The target is the alpha subunit of bacterial protocatechuate 3,4-dioxygenase.

Target sequence: MTTPSQTVGPFFGHALPYEGGPEIVAGARRDAIRVHGRVYDGAGAPVPDALVEIWQADETGTIPRGPGGLRRAVGGFSGFGRCPTGADGSYWFSTVKPGPVGAGAPYLAVLVFARGLLKPVFTRLYFPEDAHDEDPLLAEVPVARRDTLIAEREADGSYRFDIHLQGERETVFLGF

Starting minibinder sequence: GLSEYFANLVQDFFEQIDEAGNPAARARLEELLQQAKEENGDGELTDESARAARLQLMHEFAR

Predicted structure:
């Protein structure tokens, strides 16, 4: 069955026709990790018209710089992927766990576009197995809200990260 | 070169920084984009270099 229309507001339309999808690395790679979750609105209902993006360093903590001064690494790791949400608000990615950038904990930068948002919102996905006490960003987040930035490791080894756009369980979104 | 998608995202990023009132973050983004242009052979941004600049800024200034 085909899902309902995924039409979103003007800013989401700008984003749709572009390279890259949820398979940032092939799922069959030994070091591939699966990241998945659902996007929820303030009432706790799934958001089927969202687009989730991941931006990340590579497994050594190096931000991919592209062809400018250096060639892309063998395999062409982009550090970027995007996945529209399904009818149930679900999204997924196949990627690699990034190394830490500098002294902080490893993380994925996560952007969400959704109908009704004038601009994308962004957050970070931290991994539950890492030490978080010394991460400079998490140190600024109230302790009671830090869990909204930490993925859950599931029994199958995948990482679940639900995104709550508003409401009591709202994910901490970042600014400048 | 730079796709319309990433050009729009760069503009949106500047707007978000301006709304937050963080001139240091704005100056840093300008510096990172200029450095990316200088590293590229034709002096222009590419999608990859814009992505790298944005991720670096988010690492340094997100709160």
């Amino acid at each position: 069955m085909t899902t309902p229309s995924q039409t979103v507001g003007p800013f989401f339309g700008h984003a749709l026709p572009y390279e890259g999808g949820p398979e940032i690395v092939a799922g069959a790679r030994r070091d591939a990790i699966r990241v998945h979750g659902r996007v929820y609105d303030g009432a706790g209902a799934p958001v089927p018209d969202a687009l989730v993006e991941i931006w990340q360093a590579d497994e050594t903590g190096t931000i991919p710089r592209g062809p400018g001064g250096l060639r892309r690494a063998v395999g062409g790791f982009s550090g970027f992927g995007r996945c529209p949400t399904g009818a149930d608000g679900s999204y997924w990615f196949s990627t690699v766990k990034p190394g830490p950038v500098g002294a902080g904990a490893p993380y994925l930068a996560v952007l969400v576009f959704a109908r009704g948002l004038l601009k994308p919102v962004f957050t970070r996905l931290y991994f539950p197995e890492d030490a978080h006490d010394e991460d400079p960003l998490l140190a600024e987040v109230p302790v009671a809200r830090r869990d909204t930035l930490i993925a859950e490791r599931e029994a199958d080894g995948s990482y679940r990260f639900d995104i709550h756009l508003q409401g009591e369980r709202e994910t901490v979104f970042l600014g400048f | 070169g730079l796709s319309e998608y990433f050009a729009n995202l760069v503009q949106d990023f500047f707007e978000q920084i301006d709304e937050a009132g963080n001139p240091a973050a704005r100056a840093r983004l300008e510096e990172l984009l200029q450095q990316a242009k200088e590293e590229n052979g034709d002096g222009e941004l590419t999608d990859e270099s814009a992505r790298a600049a944005r991720l670096q800024l988010m690492h340094e200034f997100a709160r």

All structures and binding effects here are predictions drawn from modelled interfaces, not measurements.

What happens with glutamine in place of the binder's Asn40 and leucine in place of its Gln56?

Result: Computed binding goes down, so the starting design remains the baseline. Loop position 40 has no stable target contact either way, and Leu56 in helix 3 rests against target Ile63 as glutamine did. Binder Phe6 and Leu9 lose contacts while others form, and neither mutation can be singled out.

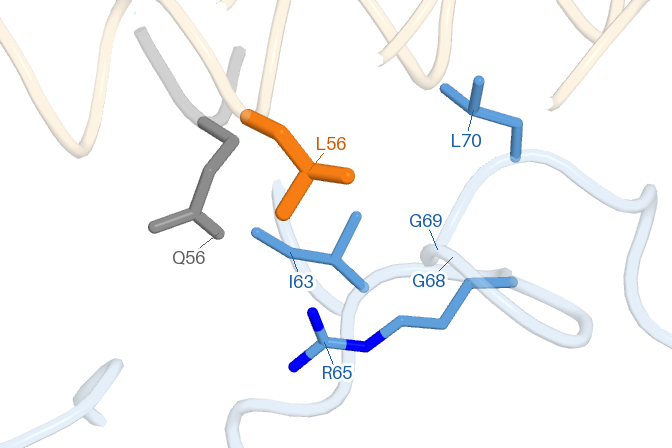
Leucine in place of Gln56 near target Ile63 and Arg65, with the old side chain gray, the new one orange and target residues blue. In every panel, a dashed line is a polar contact in that particular model; the text goes by what most predictions agree on, which may be fewer bonds.

How does the binder fare with leucine in place of Glu19 and phenylalanine in place of Ala25?

Result: The variant is far less likely to bind, by the model, and is dropped. Glu19 in helix 1 only grazes target Lys119, and Ala25 in helix 2 has no lasting target contact. The variant cannot be placed reliably, leaving the cause unclear.

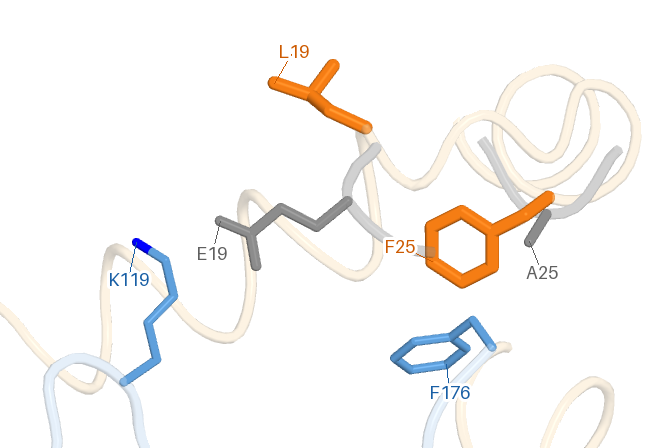
Leucine in place of Glu19 and phenylalanine in place of Ala25, overlaid on the baseline pose near target Lys119 and Phe176.

What does threonine in place of Arg51 do?

Result: The mutation is predicted to be neutral, and the baseline stands. In helix 3, threonine gives up arginine's hydrogen bond to target Tyr18 but still touches target Trp55 and Phe80. That hydrogen bond appears dispensable.

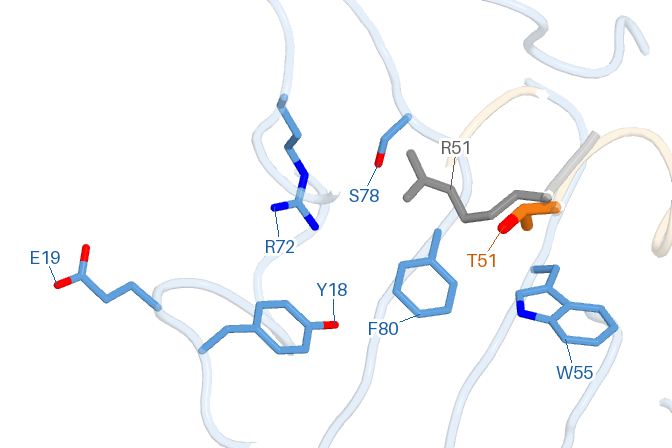
Threonine in place of Arg51, with target Tyr18, Trp55 and Phe80.

What about serine in place of Ala25?

Result: It is predicted to impair binding and is not kept. Neither side chain steadily touches the target, yet binder Ala62 and Arg63 lose their packing against target Leu174 and Phe176. Serine favors helices less than alanine does, so the effect may travel through the binder's fold.

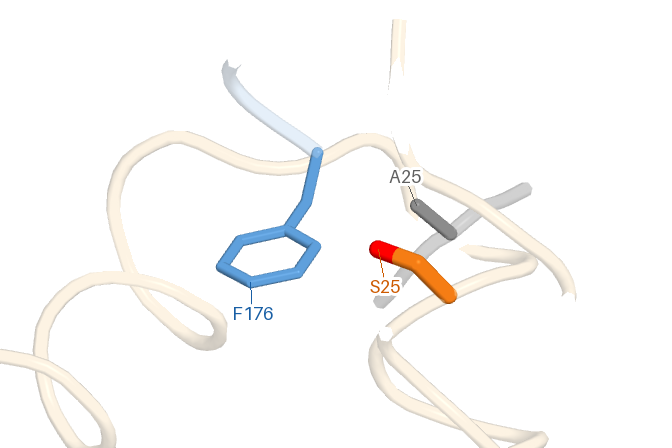
Serine in place of Ala25, with target Phe176.

How does methionine in place of Gln16 affect binding?

Result: Computed binding goes up, and this variant becomes the baseline. Glutamine in helix 1 hydrogen-bonds to the backbone of target Pro120, whereas methionine lies against target Lys119, Phe122 and Phe176. A flexible, nonpolar side chain probably suits these aromatic rings and the lysine's hydrocarbon stem.

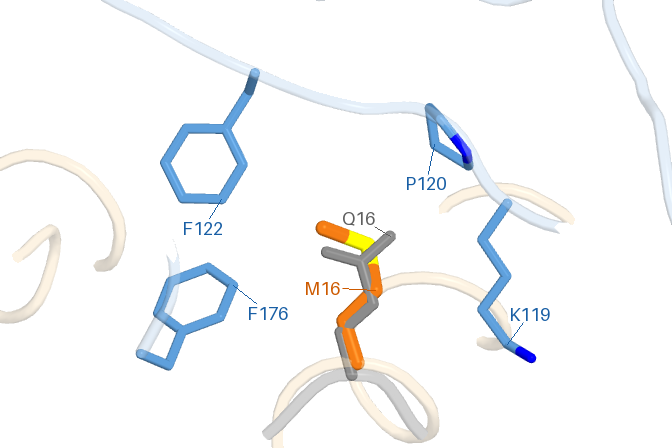
Methionine in place of Gln16, among target Lys119, Pro120, Phe122 and Phe176.

What follows from tryptophan in place of Phe6?

Result: The variant ranks far lower and is set aside. In helix 1, phenylalanine touches target Phe80, while tryptophan also reaches target Trp55 and hydrogen-bonds to target Glu19. However, binder Asp12 and Phe13 lose contacts, and His59 loses its hydrogen bond to the target Val101 backbone. In this baseline, fitting the larger ring may disturb the wider interface.

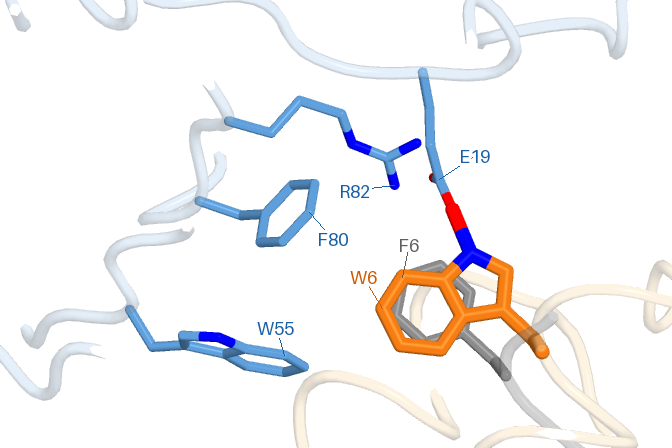
Tryptophan in place of Phe6, with target Glu19, Trp55 and Phe80.

What is the effect of lysine in place of Leu55?

Result: The mutation is predicted to be strongly deleterious, so leucine stays. Leu55 in helix 3 nestles against target Trp55, Gln56 and Ile63, whereas the lysine variant has no dependable modelled position. Burying a charge in this largely nonpolar patch is probably costly.

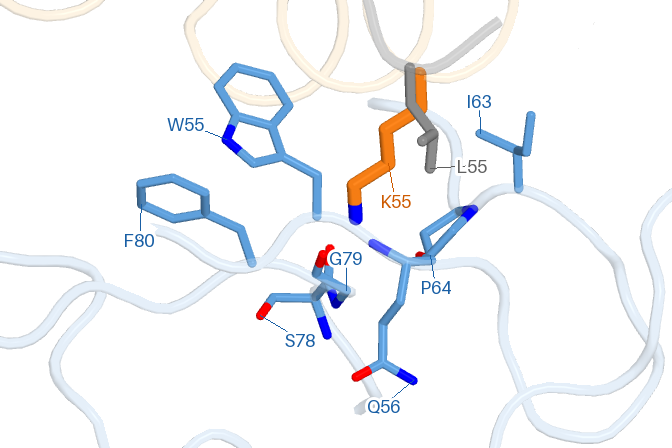
Lysine in place of Leu55, overlaid on the baseline pose near target Trp55, Gln56 and Ile63.

How does tyrosine in place of Arg54 compare?

Result: It is predicted to improve binding and joins Met16 in the baseline. Both side chains lean from helix 3 onto target Trp55. Binder Phe6 now touches that tryptophan too, though some other helix 1 contacts go. An uncharged neighbor may suit this ring better.

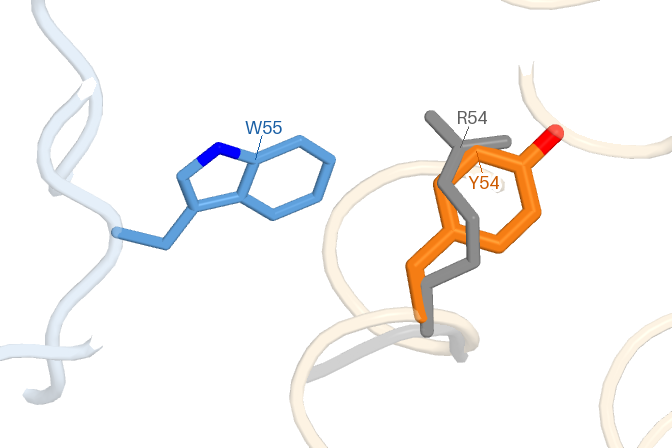
Tyrosine in place of Arg54, beside target Trp55.

What does proline in place of Gly41 bring?

Result: Computed binding is essentially unchanged, and glycine is retained. Neither residue makes a steady target contact, and this loop seems to tolerate the stiffer backbone.

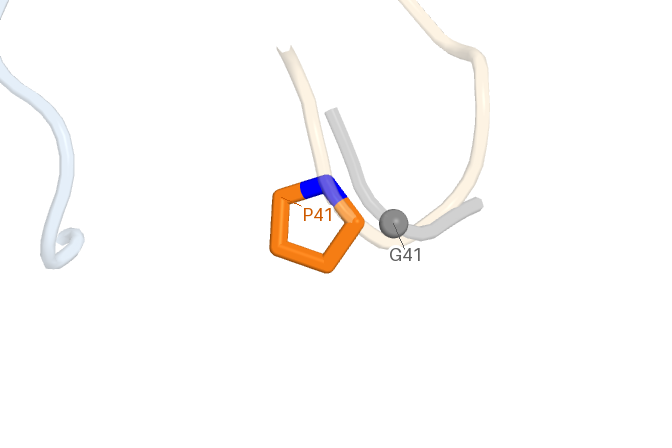
Proline in place of Gly41, with no target residue close enough to draw.

What happens with arginine in place of Phe13 and leucine in place of Phe61?

Result: Computed binding goes down sharply, and both are discarded. Phe13 in helix 1 has no stable contact in this baseline; arginine forms a salt bridge with target Glu53 but approaches the like-charged target Arg82. Leu61 in helix 3 rests on target Phe176, which phenylalanine only brushes. The binder shifts, and its Tyr5 loses a hydrogen bond to target Glu53. Repulsion may contribute, but the mutations are not tested separately.

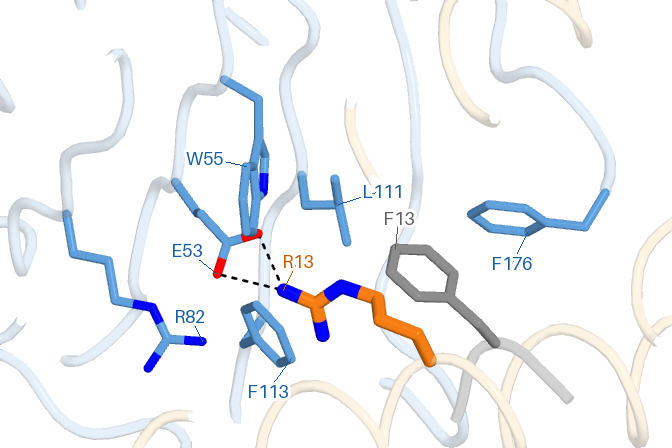
Arginine in place of Phe13, with target Glu53, Trp55 and Arg82.

What about glutamine in place of Glu15?

Result: The variant ranks about level with the baseline, which stays. Glutamate in helix 1 forms a salt bridge with target Lys119, which glutamine hardly reaches. The bridge seems to add little, perhaps because binder Glu19 also pairs with that lysine.

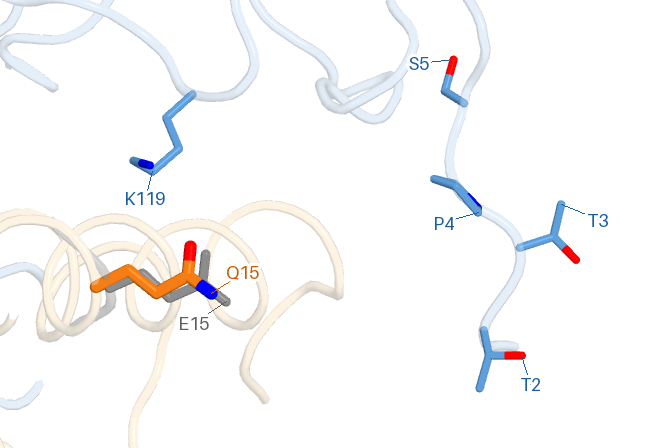
Glutamine in place of Glu15, near target Lys119.

How do alanine in place of Glu19 and phenylalanine in place of Leu55 fare together?

Result: The pair is predicted to be neutral and is not adopted. Alanine loses the salt bridge to target Lys119. Phenylalanine keeps leucine's contacts and adds target Ala57, Tyr107 and Ala109, but binder Met58 loses its backbone hydrogen bond to target Arg124. Gains and losses may cancel.

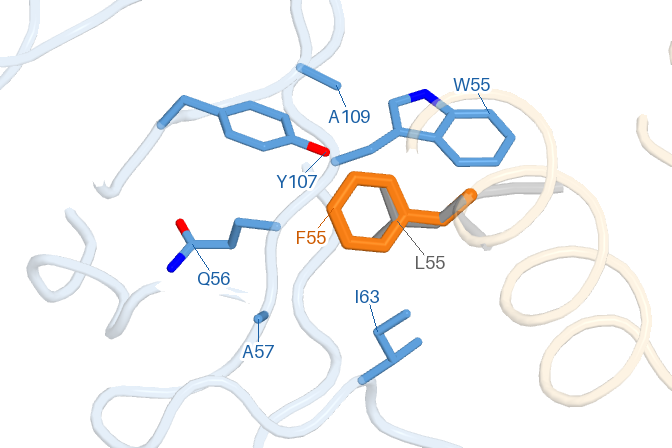
Phenylalanine in place of Leu55, with target Trp55, Ala57, Ile63, Tyr107 and Ala109.

What does phenylalanine in place of Asp47 do?

Result: By the model, the variant is less likely to bind, so aspartate stays. Asp47 in helix 3 touches and hydrogen-bonds to target Tyr18, while phenylalanine meets target Phe80 instead. The aromatic contact apparently does not repay the lost polar one.

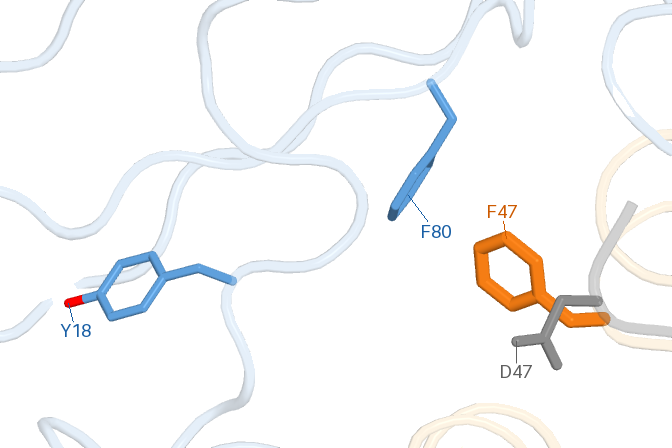
Phenylalanine in place of Asp47, with target Tyr18 and Phe80.

What comes of isoleucine in place of Ala62?

Result: It is predicted to impair binding, and the baseline holds. Alanine in the final loop touches target Phe122 and Leu174, and isoleucine adds target Gly175 and Phe176. Yet hydrogen bonds vanish between binder Asn22 and the target Phe176 backbone, and between the binder Met58 backbone and target Arg124. The branched side chain may crowd this corner.

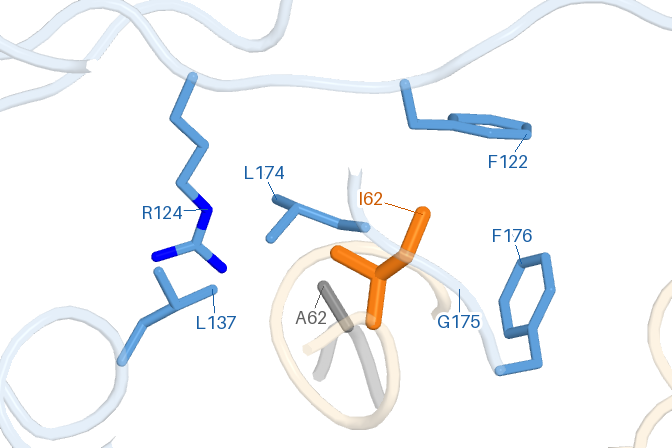
Isoleucine in place of Ala62, with target Phe122, Arg124, Leu174 and Phe176.

What is the effect of leucine in place of Glu48 and tyrosine in place of Leu55?

Result: The variant ranks lower and is left behind. Leu48 in helix 3 adds target Arg65 to glutamate's contact with target Gly66, and Tyr55 extends to target Tyr107 and Ala109. Binder Gln56 loses touch with target Ile63. As with Phe55, binder Met58's hydrogen bond to target Arg124 disappears, suggesting that a ring here displaces the helix, though either mutation could cause the decline.

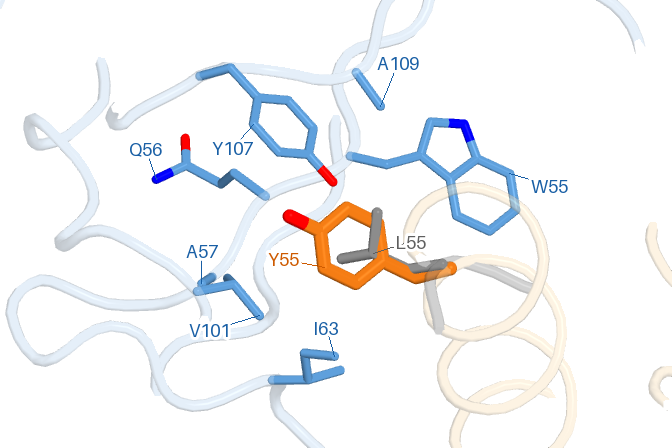
Tyrosine in place of Leu55, with target Trp55, Ile63, Tyr107 and Ala109.

How does the binder do with tryptophan in place of Phe6 and methionine in place of Tyr54?

Result: Computed binding goes up, and both mutations enter the baseline. Trp6 keeps phenylalanine's contacts with target Trp55 and Phe80 but not Tyr18, and Met54 touches target Trp55 as tyrosine did. Binder Phe13 now reaches that tryptophan too. Trp6 ranked far lower alongside Arg54, so its effect seems to depend on its neighbors, and neither mutation earns the credit alone.

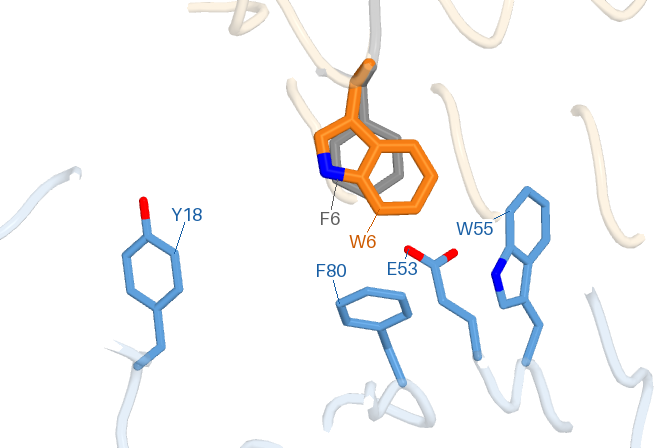
Tryptophan in place of Phe6, with target Tyr18, Trp55 and Phe80.

What happens with isoleucine in place of Trp6?

Result: Computed binding holds about steady, and tryptophan is kept. Isoleucine gives up the contacts with target Trp55 and Phe80 and merely skims target Tyr18, while binder Tyr5 regains target Phe113. A large ring at position 6 therefore seems unnecessary alongside Met54.

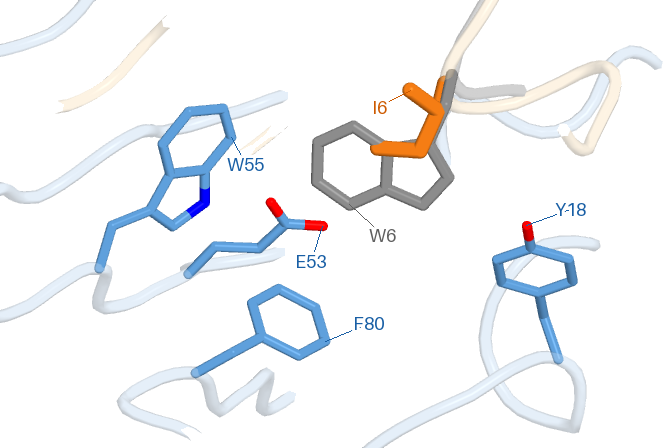
Isoleucine in place of Trp6, with target Tyr18, Trp55 and Phe80.

The best design overall carries tryptophan in place of Phe6, methionine in place of Gln16 and methionine in place of Arg54. It ranks far higher than the start, and its interface is predicted with confidence.

Final sequence: GLSEYWANLVQDFFEMIDEAGNPAARARLEELLQQAKEENGDGELTDESARAAMLQLMHEFAR

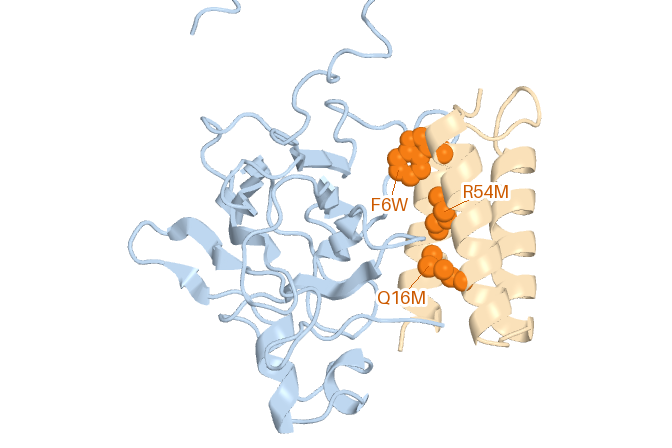
The final complex, with the target pale blue, the binder pale orange and side chains that differ from the start as orange spheres.

The predictions favor a binder that covers target Trp55 and Phe176 with mostly nonpolar side chains from helices 1 and 3. Binder positions 6, 9, 13, 51, 54, 55 and 58 surround the tryptophan, while 13, 16, 17, 20, 57, 58 and 63 meet the phenylalanine. The preferred choices are methionine at 16, an uncharged residue such as methionine or tyrosine at 54, and leucine at 55. Position 6 accepts tryptophan or isoleucine when Met54 is present.

The model also favors keeping alanine at binder positions 25 and 62 and aspartate at 47. Hydrogen bonds from binder Tyr5, Asn22, Met58 and His59 seem worth preserving, since each is lost in a lower-ranking variant, whereas Glu15's salt bridge and Arg51's hydrogen bond appear optional. The predictions argue against a positive charge at 55, possibly also at 13, and against bulk that gains contacts at the expense of those hydrogen bonds.